Researcher: This site on a CYTH domain-containing protein from Hyphomicrobiales mixes exposed hydrophobic side chains with charged groups and backbone that needs hydrogen bonds. A binder has to cover the first without stranding the others.

The target sequence is MRFEIERKFLVKDHSWRPSAISWRPLRDGLISQSEGSKVRVRIDDAAAWLTVKGKRLGIARPEYEYEIPIDDAENLIRNVCTGHLIEKTRHFVPHGADMWIVDTFHGRLEGLVWAEIELEDEGQTFARPNWLGDEVTGDPRFRHSTLLSLCETGTSPISLSEILSAGFSSHAEAGAPSCPGSQPSSKCENGRSGPRGTMPDGFRLLIE

The starting minibinder, 66 residues long, is MKFRSAAERDRWIARRMRRYARFILRAPSAGANLPRVRRALRAKLESLMARYGPSPTGERMLRVLQ

Modelled complex:
């Protein structure tokens, strides 16, 4: 069985940005999420994927991912996926030998930023970057379905404060932060769309 | 993590590195910094071998990542 082992953190500030070495746009649609499983469609600037994730066992969870035709993914997003489409830019940020992912969100989640690190084993330690905030690994407030539910209750971008307060009551008072962004990304993050770079043959050996 | 053989370790390190490379490079974008990507992949590979042990396939990958 294939597992991902992942920890998730809030981000204190923007000081990670100069260390980012690559990025890609992601559009995520949710097909289904329960306590035991998640099924998601993802489209980036090159391909589309169907992802099935199992129940979390600590910080590990089963993960199976299959490339699917982009046209099928667009149809699934339009006709099958529930709630709002999640749009984000995924940045790859090294820190020593560790590769951090910093996701910046767009649209209804504009201003939300968090970091993830995928580990080789559950006991693995790592140096903390200066920009790393509180750990939110496995926090249900940051689940895909929870974020979509919050998006359904308002028209403004959903703030981190609203996400953090959603776990306290059956009657959460909605706060509507002002949307700071004009020009949010439509298909690529923040209106940027980069051409595919030509990879040296040596890198292709790693990919293959 | 424990491996039953050097061959199992070698295969695992190779698979782990291919996952990282595909993850970073599968959809390259404007602003990708290939020299810094090479440095980051090299650092990760050296860390895996230091933590988990020698890997003949890892050594070949290091030569590619020069």
């Amino acid at each position: 069985m294939r597992f991902e082992i992942e920890r998730k953190f809030l981000v204190k500030d923007h000081s990670w940005r100069p260390s980012a070495i690559s990025w890609r746009p992601l559009r995520d649609g949710l097909i289904s999420q329960s306590e035991g499983s998640k099924v998601r469609v993802r489209i980036d600037d090159a391909a589309a994927w169907l992802t099935v994730k199992g129940k979390r066992l600590g910080i590990a969870r089963p993960e199976y991912e299959y490339e699917i035709p982009i046209d099928d993914a667009e149809n699934l997003i339009r006709n099958v996926c529930t709630g709002h489409l999640i749009e984000k830019t995924r940045h790859f940020v090294p820190h020593g030998a560790d590769m951090w992912i910093v996701d910046t969100f767009h649209g209804r989640l504009e201003g939300l930023v968090w970091a993830e690190i995928e580990l080789e084993d559950e006991g693995q330690t790592f140096a903390r970057p200066n920009w790393l905030g509180d750990e939110v690994t496995g926090d249900p407030r940051f689940r895909h379905s929870t974020l979509l539910s919050l998006c359904e209750t308002g028209t403004s971008p959903i703030s981190l404060s609203e996400i953090l307060s959603a776990g306290f009551s059956s009657h959460a008072e909605a706060g509507a932060p002002s949307c700071p962004g004009s020009q949010p990304s439509s298909k690529c993050e923040n209106g940027r769309s980069g051409p595919r770079g030509t990879m040296p043959d040596g890198f292709r050996l790693l990919i293959e | 993590m424990k491996f039953r053989s050097a061959a199992e370790r070698d295969r695992w390190i190779a698979r782990r590195m291919r996952r990282y490379a595909r993850f970073i490079l599968r959809a390259p974008s404007a602003g990708a910094n290939l020299p810094r990507v090479r440095r980051a992949l090299r650092a990760k590979l050296e860390s895996l071998m230091a933590r988990y042990g020698p890997s003949p396939t890892g050594e070949r990958m290091l030569r590619v990542l020069q």

Modeller: All structures and outcomes here are computed predictions, and real binding may differ. Each trial makes one mutation in the reference, meaning the best binder so far.

Researcher: What does G31E do? Gly31, in helix 2, only grazes target Ile21.

Modeller: It outperforms the start in silico and becomes the reference. Glu31 finds no steady partner, but the pose shifts: binder Asn33 gains packing and a hydrogen bond with target Ile21, while binder Arg26 loses its salt bridge to target Asp44. Glutamate may help by stabilizing the helix.

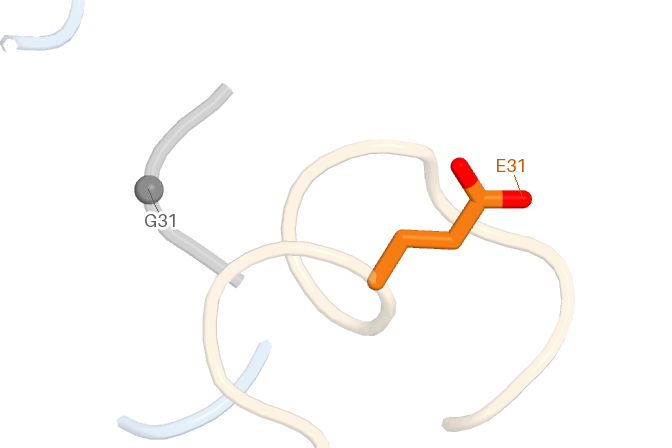
G31E is shown with the old binder laid onto the new pose, the old residue gray and the new orange, and no target residue (blue in close-ups) near enough to draw. Dashes in these pictures mark polar contacts in a single prediction; only those that persist from model to model count as bonds in the text.

Researcher: And R16L? Arg16, in helix 1, forms salt bridges with target Glu118 and Glu120 and hydrogen bonds to the backbone of Glu118 and Leu119.

Modeller: It roughly matches the reference, so arginine stays. Leu16 rests against target Glu120, and binder Arg22 gains packing on target Ile207, which may offset the lost polar contacts.

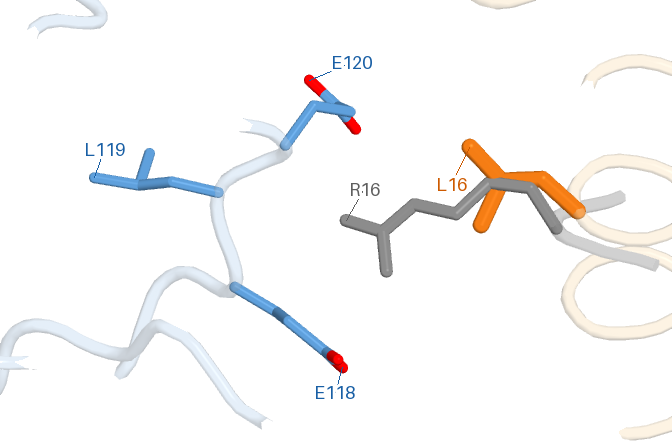
R16L is shown with target Glu118, Leu119 and Glu120.

Researcher: Arg22, also in helix 1, hardly reaches target Arg24. How does R22Q fare?

Modeller: About the same, and it is not kept. Gln22 contacts target Ile207 and hydrogen bonds to its backbone, with no evident benefit.

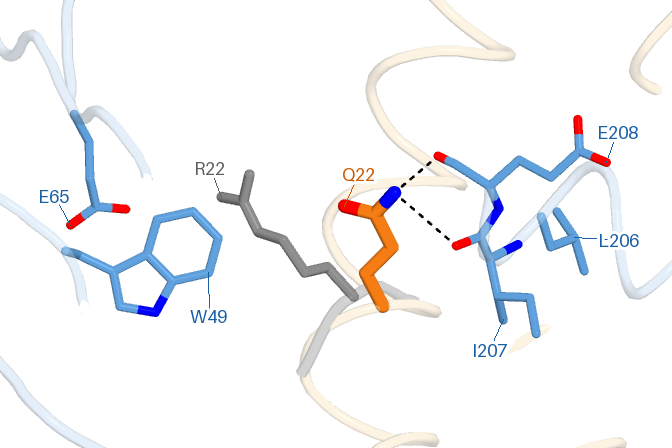
R22Q is shown with target Trp49, Glu65 and Leu206 through Glu208.

Researcher: What about A40V, where helix 2 sits against target Pro94?

Modeller: It underperforms by a wide margin in silico. Val40 touches target Ile21 and Met99 as well as Pro94. The branched side chain probably crowds a close fit, and valine also favors helices less than alanine does.

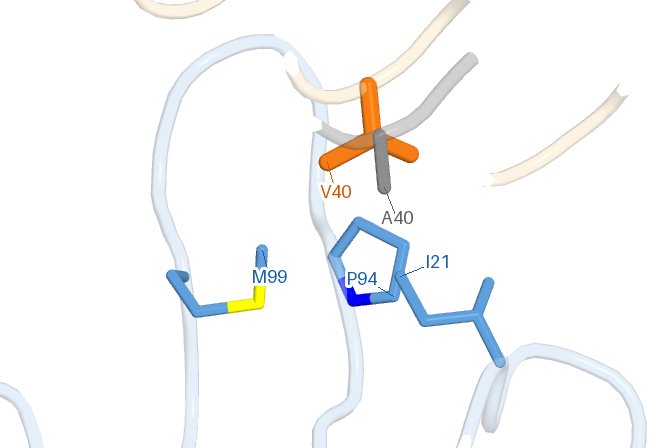
A40V is shown with target Ile21, Pro94 and Met99.

Researcher: A turn along, Ala43 lies against target Ala97. What comes of A43R?

Modeller: No appreciable change, so the reference stands. Arg43 only brushes target Gly96 and Ala97, and may extend into solvent.

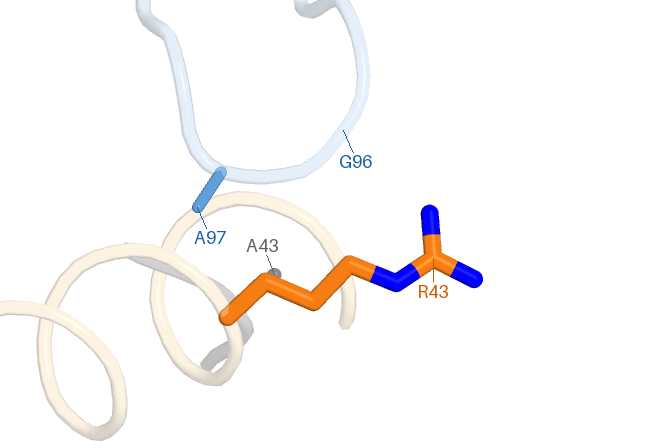
A43R is shown with target Gly96 and Ala97.

Researcher: Its neighbor Lys44 forms a salt bridge with target Glu120. And K44R?

Modeller: That ties with the reference, and lysine stays. Arg44 makes the same bridge, so either positive group seems to serve.

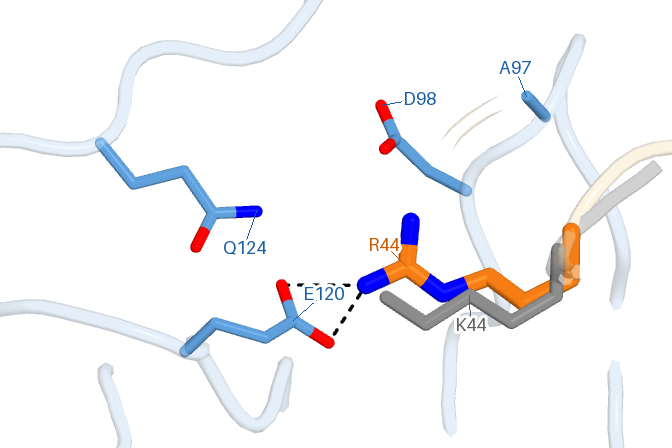
K44R is shown with target Ala97, Asp98, Glu120 and Gln124.

Researcher: Phe23, in helix 1, presses against target Arg24 and Phe92, and its backbone hydrogen bonds to that arginine. What does F23G do?

Modeller: In silico it outperforms the reference and replaces it. Gly23 keeps the backbone bond. Binder Arg18 and Arg22 gain packing on target Ile207, and binder Arg36 bonds to the backbone of target Ala20. Removing the ring may let the surrounding interface settle.

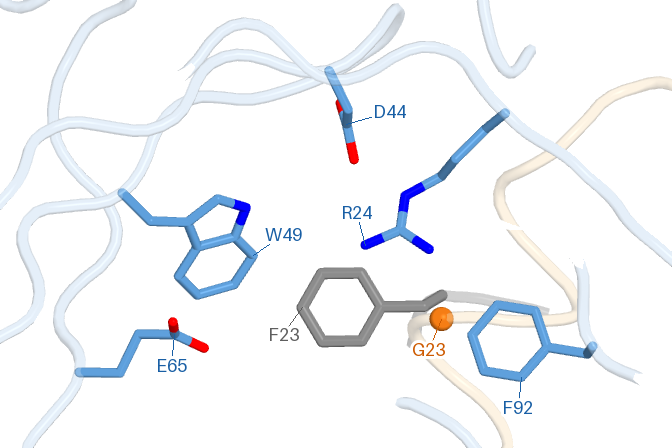
F23G is shown with target Arg24, Asp44, Trp49, Glu65 and Phe92.

Researcher: How about M17F? Met17, in helix 1, has only a glancing contact with target Leu206.

Modeller: It comes out level and is not carried forward. Phe17 and binder Val64 both gain packing on that leucine, apparently adding little.

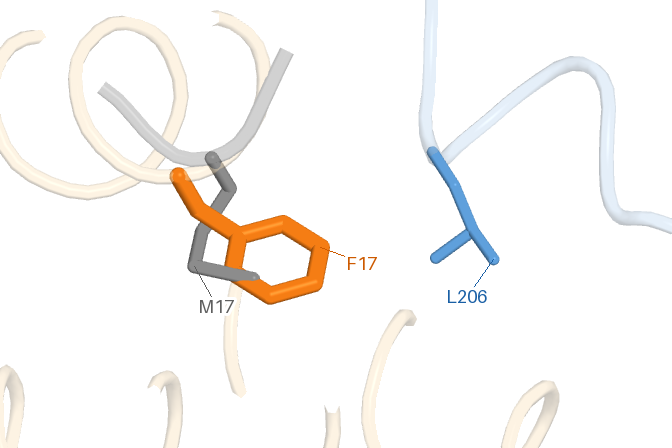
M17F is shown with target Leu206.

Researcher: Ser29, early in helix 2, lies against target Trp23 and hydrogen bonds to its backbone. What happens with S29M?

Modeller: It underperforms heavily in silico. Met29 merely skims target Ile21, Arg196 and Gly197, and helix 1 loses contacts with target Leu119, Leu206 and Ile207. Serine's small hydroxyl probably anchors the binder in a way methionine cannot.

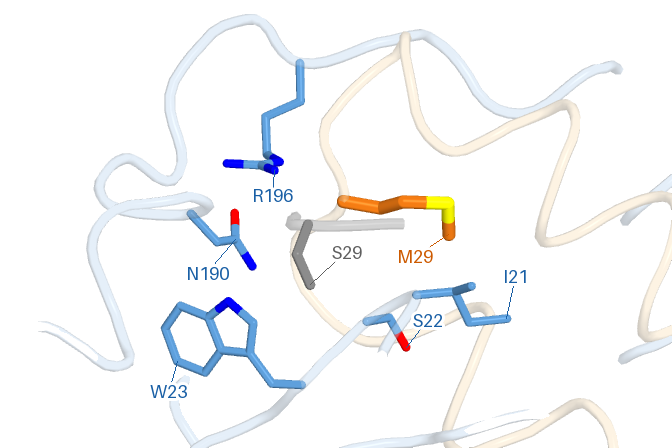
S29M is shown with target Ile21, Ser22, Trp23, Asn190 and Arg196.

Researcher: And Y20L? Tyr20, in helix 1, contacts target Met99 and hydrogen bonds to the backbone of Glu118.

Modeller: This mutation outperforms the reference in silico and is carried forward. Leu20 keeps the methionine contact, although the hydrogen bond goes, as do other polar links, including binder Arg19's salt bridge to target Glu63. A compact nonpolar side chain may simply fit this patch better.

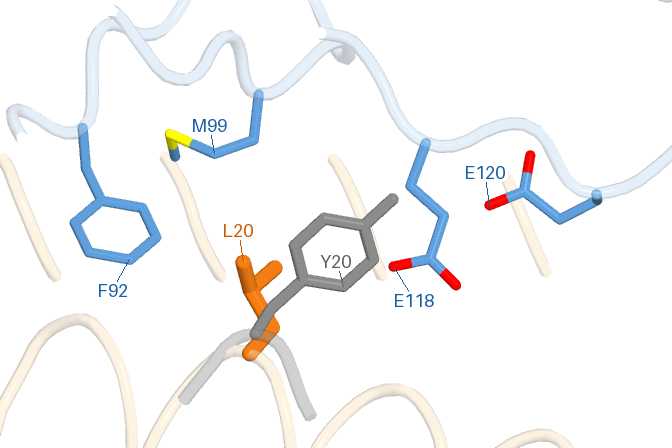
Y20L is shown with target Phe92, Met99, Glu118 and Glu120.

Researcher: Binder Arg16 still pairs with target Glu118 and Glu120 and bonds to the former's backbone. What about R16K?

Modeller: The result is essentially unchanged, and arginine stays. Lys16 retains both salt bridges without the backbone bond. Since leucine is also tolerated, this position seems undemanding.

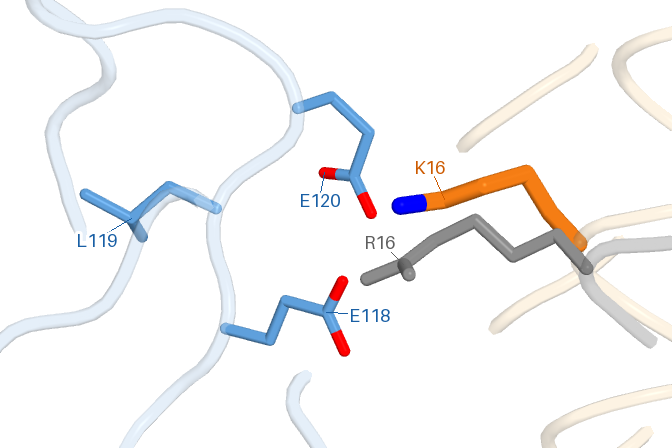
R16K is shown with target Glu118, Leu119 and Glu120.

Researcher: What does L20R do to the binder, whose Leu20 rests on target Met99?

Modeller: It underperforms in silico, so leucine remains. Arg20 still touches the methionine, but likely pays for bringing a charge onto a hydrophobic patch. That fits leucine's advantage over the more polar tyrosine.

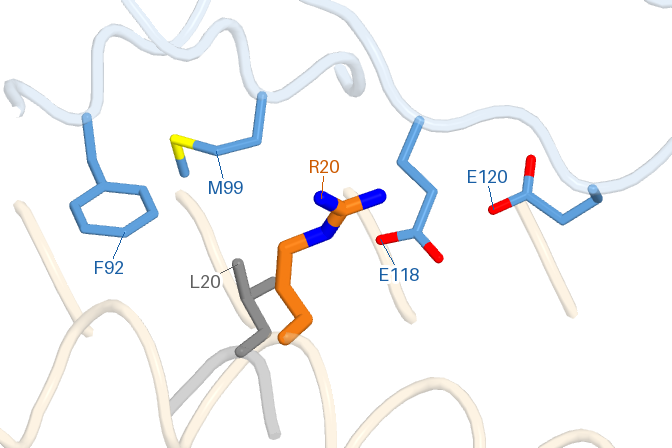
L20R is shown with target Phe92, Met99, Glu118 and Glu120.

Researcher: In helix 3, Val64 contacts target Gly202. How does V64Y compare?

Modeller: It is on a par with the reference and is not adopted. Tyr64 spreads across target Pro200, Gly202, Phe203 and Leu206, but binder Leu25 loses contact with Phe203, so the changes may cancel.

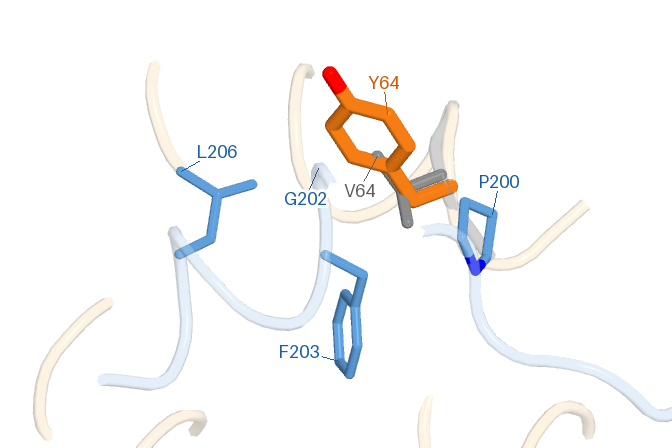
V64Y is shown with target Pro200, Gly202, Phe203 and Leu206.

Researcher: Binder Gly23 offers just its backbone bond to target Arg24. And G23L?

Modeller: It makes little difference, and glycine stays. Leu23 keeps the bond and reaches target Phe92. Some bulk is therefore tolerated, suggesting that phenylalanine's drawback is its larger, rigid ring.

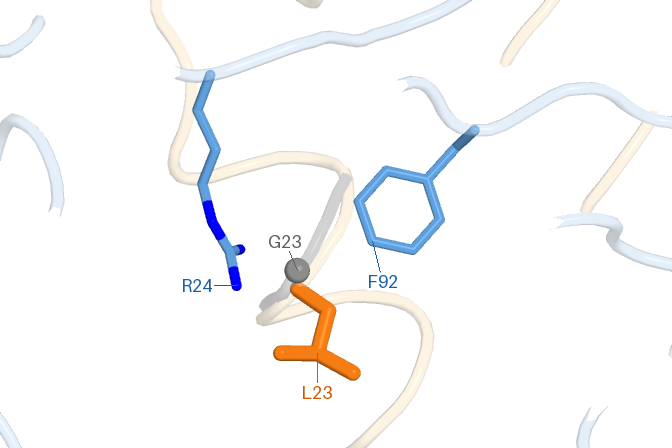
G23L is shown with target Arg24 and Phe92.

Researcher: Ile24, in helix 1, nestles against target Ser22, Phe92 and Met99, with a backbone hydrogen bond to the serine. What does I24Y give?

Modeller: A design that greatly underperforms in silico. Tyr24 touches target Ile21, Phe92 and Met99 but loses Ser22. Binder Arg22 and Arg36 also lose hydrogen bonds to the target, so the ring may wedge the surfaces apart.

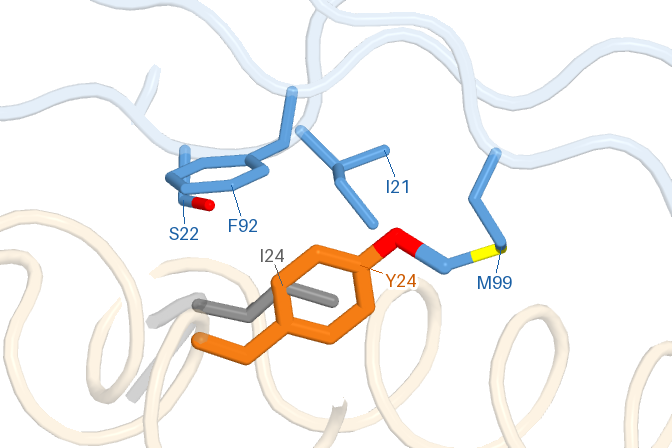
I24Y is shown with target Ile21, Ser22, Phe92 and Met99.

Researcher: And I24M, starting from those same isoleucine contacts?

Modeller: It underperforms in silico too, though less severely. Met24 keeps the backbone bond to target Ser22 and touches Ile21, Phe92 and Met99. The contacts do not clearly explain the drop, but isoleucine's shorter, less flexible shape may matter.

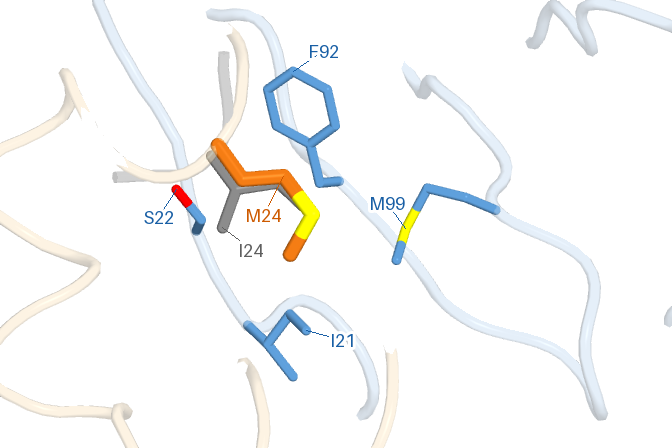
I24M is shown with target Ile21, Ser22, Phe92 and Met99.

Researcher: What about A40I, back where binder Ala40 meets target Pro94?

Modeller: In silico it underperforms sharply. Ile40 contacts target Ile21 and Pro94, while binder Ile24 loses target Met99 and binder Arg36 loses its bond to target Pro18. As with valine, crowding is the likely cause.

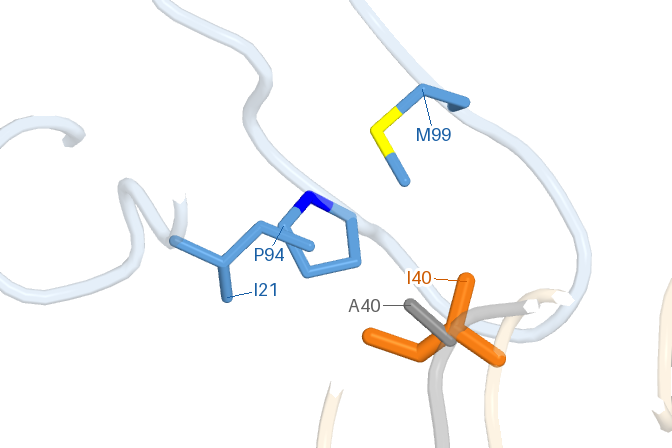
A40I is shown with target Ile21, Pro94 and Met99.

Researcher: Which design ranks highest overall?

Modeller: The one carrying G31E, F23G and Y20L, which far outperforms the start in silico. Its interface is confidently predicted, and here binder Glu31 forms a salt bridge with target Arg196.

Its sequence is MKFRSAAERDRWIARRMRRLARGILRAPSAEANLPRVRRALRAKLESLMARYGPSPTGERMLRVLQ

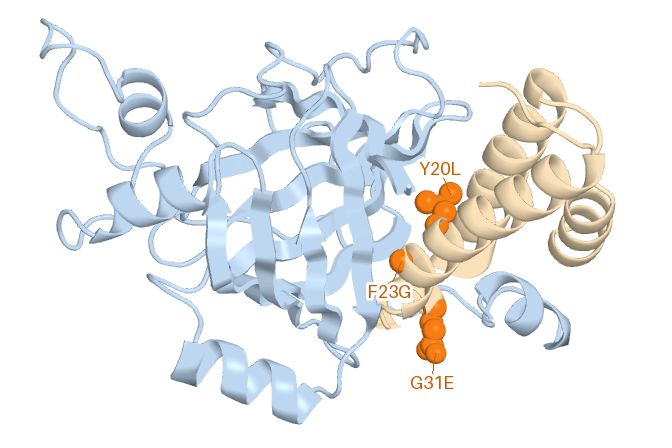
The final complex is shown with the target pale blue, the binder pale orange and the side chains that differ from the start as orange spheres.

Researcher: So what does this target want from a binder?

Modeller: The predictions favor a close fit around target Ile21, Phe92, Pro94 and Met99. On the binder, that means nonpolar leucine at 20, isoleucine at 24 and small alanine at 40, with serine at 29 bonding to the backbone of target Trp23. They also favor glutamate over glycine at 31, and glycine or leucine over phenylalanine at 23.

Binder positions 16, 17, 22, 43, 44 and 64 tolerate the substitutions tried, and extra contacts alone bring no predicted advantage. The predictions argue against branched bulk at 40, tyrosine or methionine at 24, arginine at 20, and trading the hydroxyl at 29 for a long hydrophobic chain.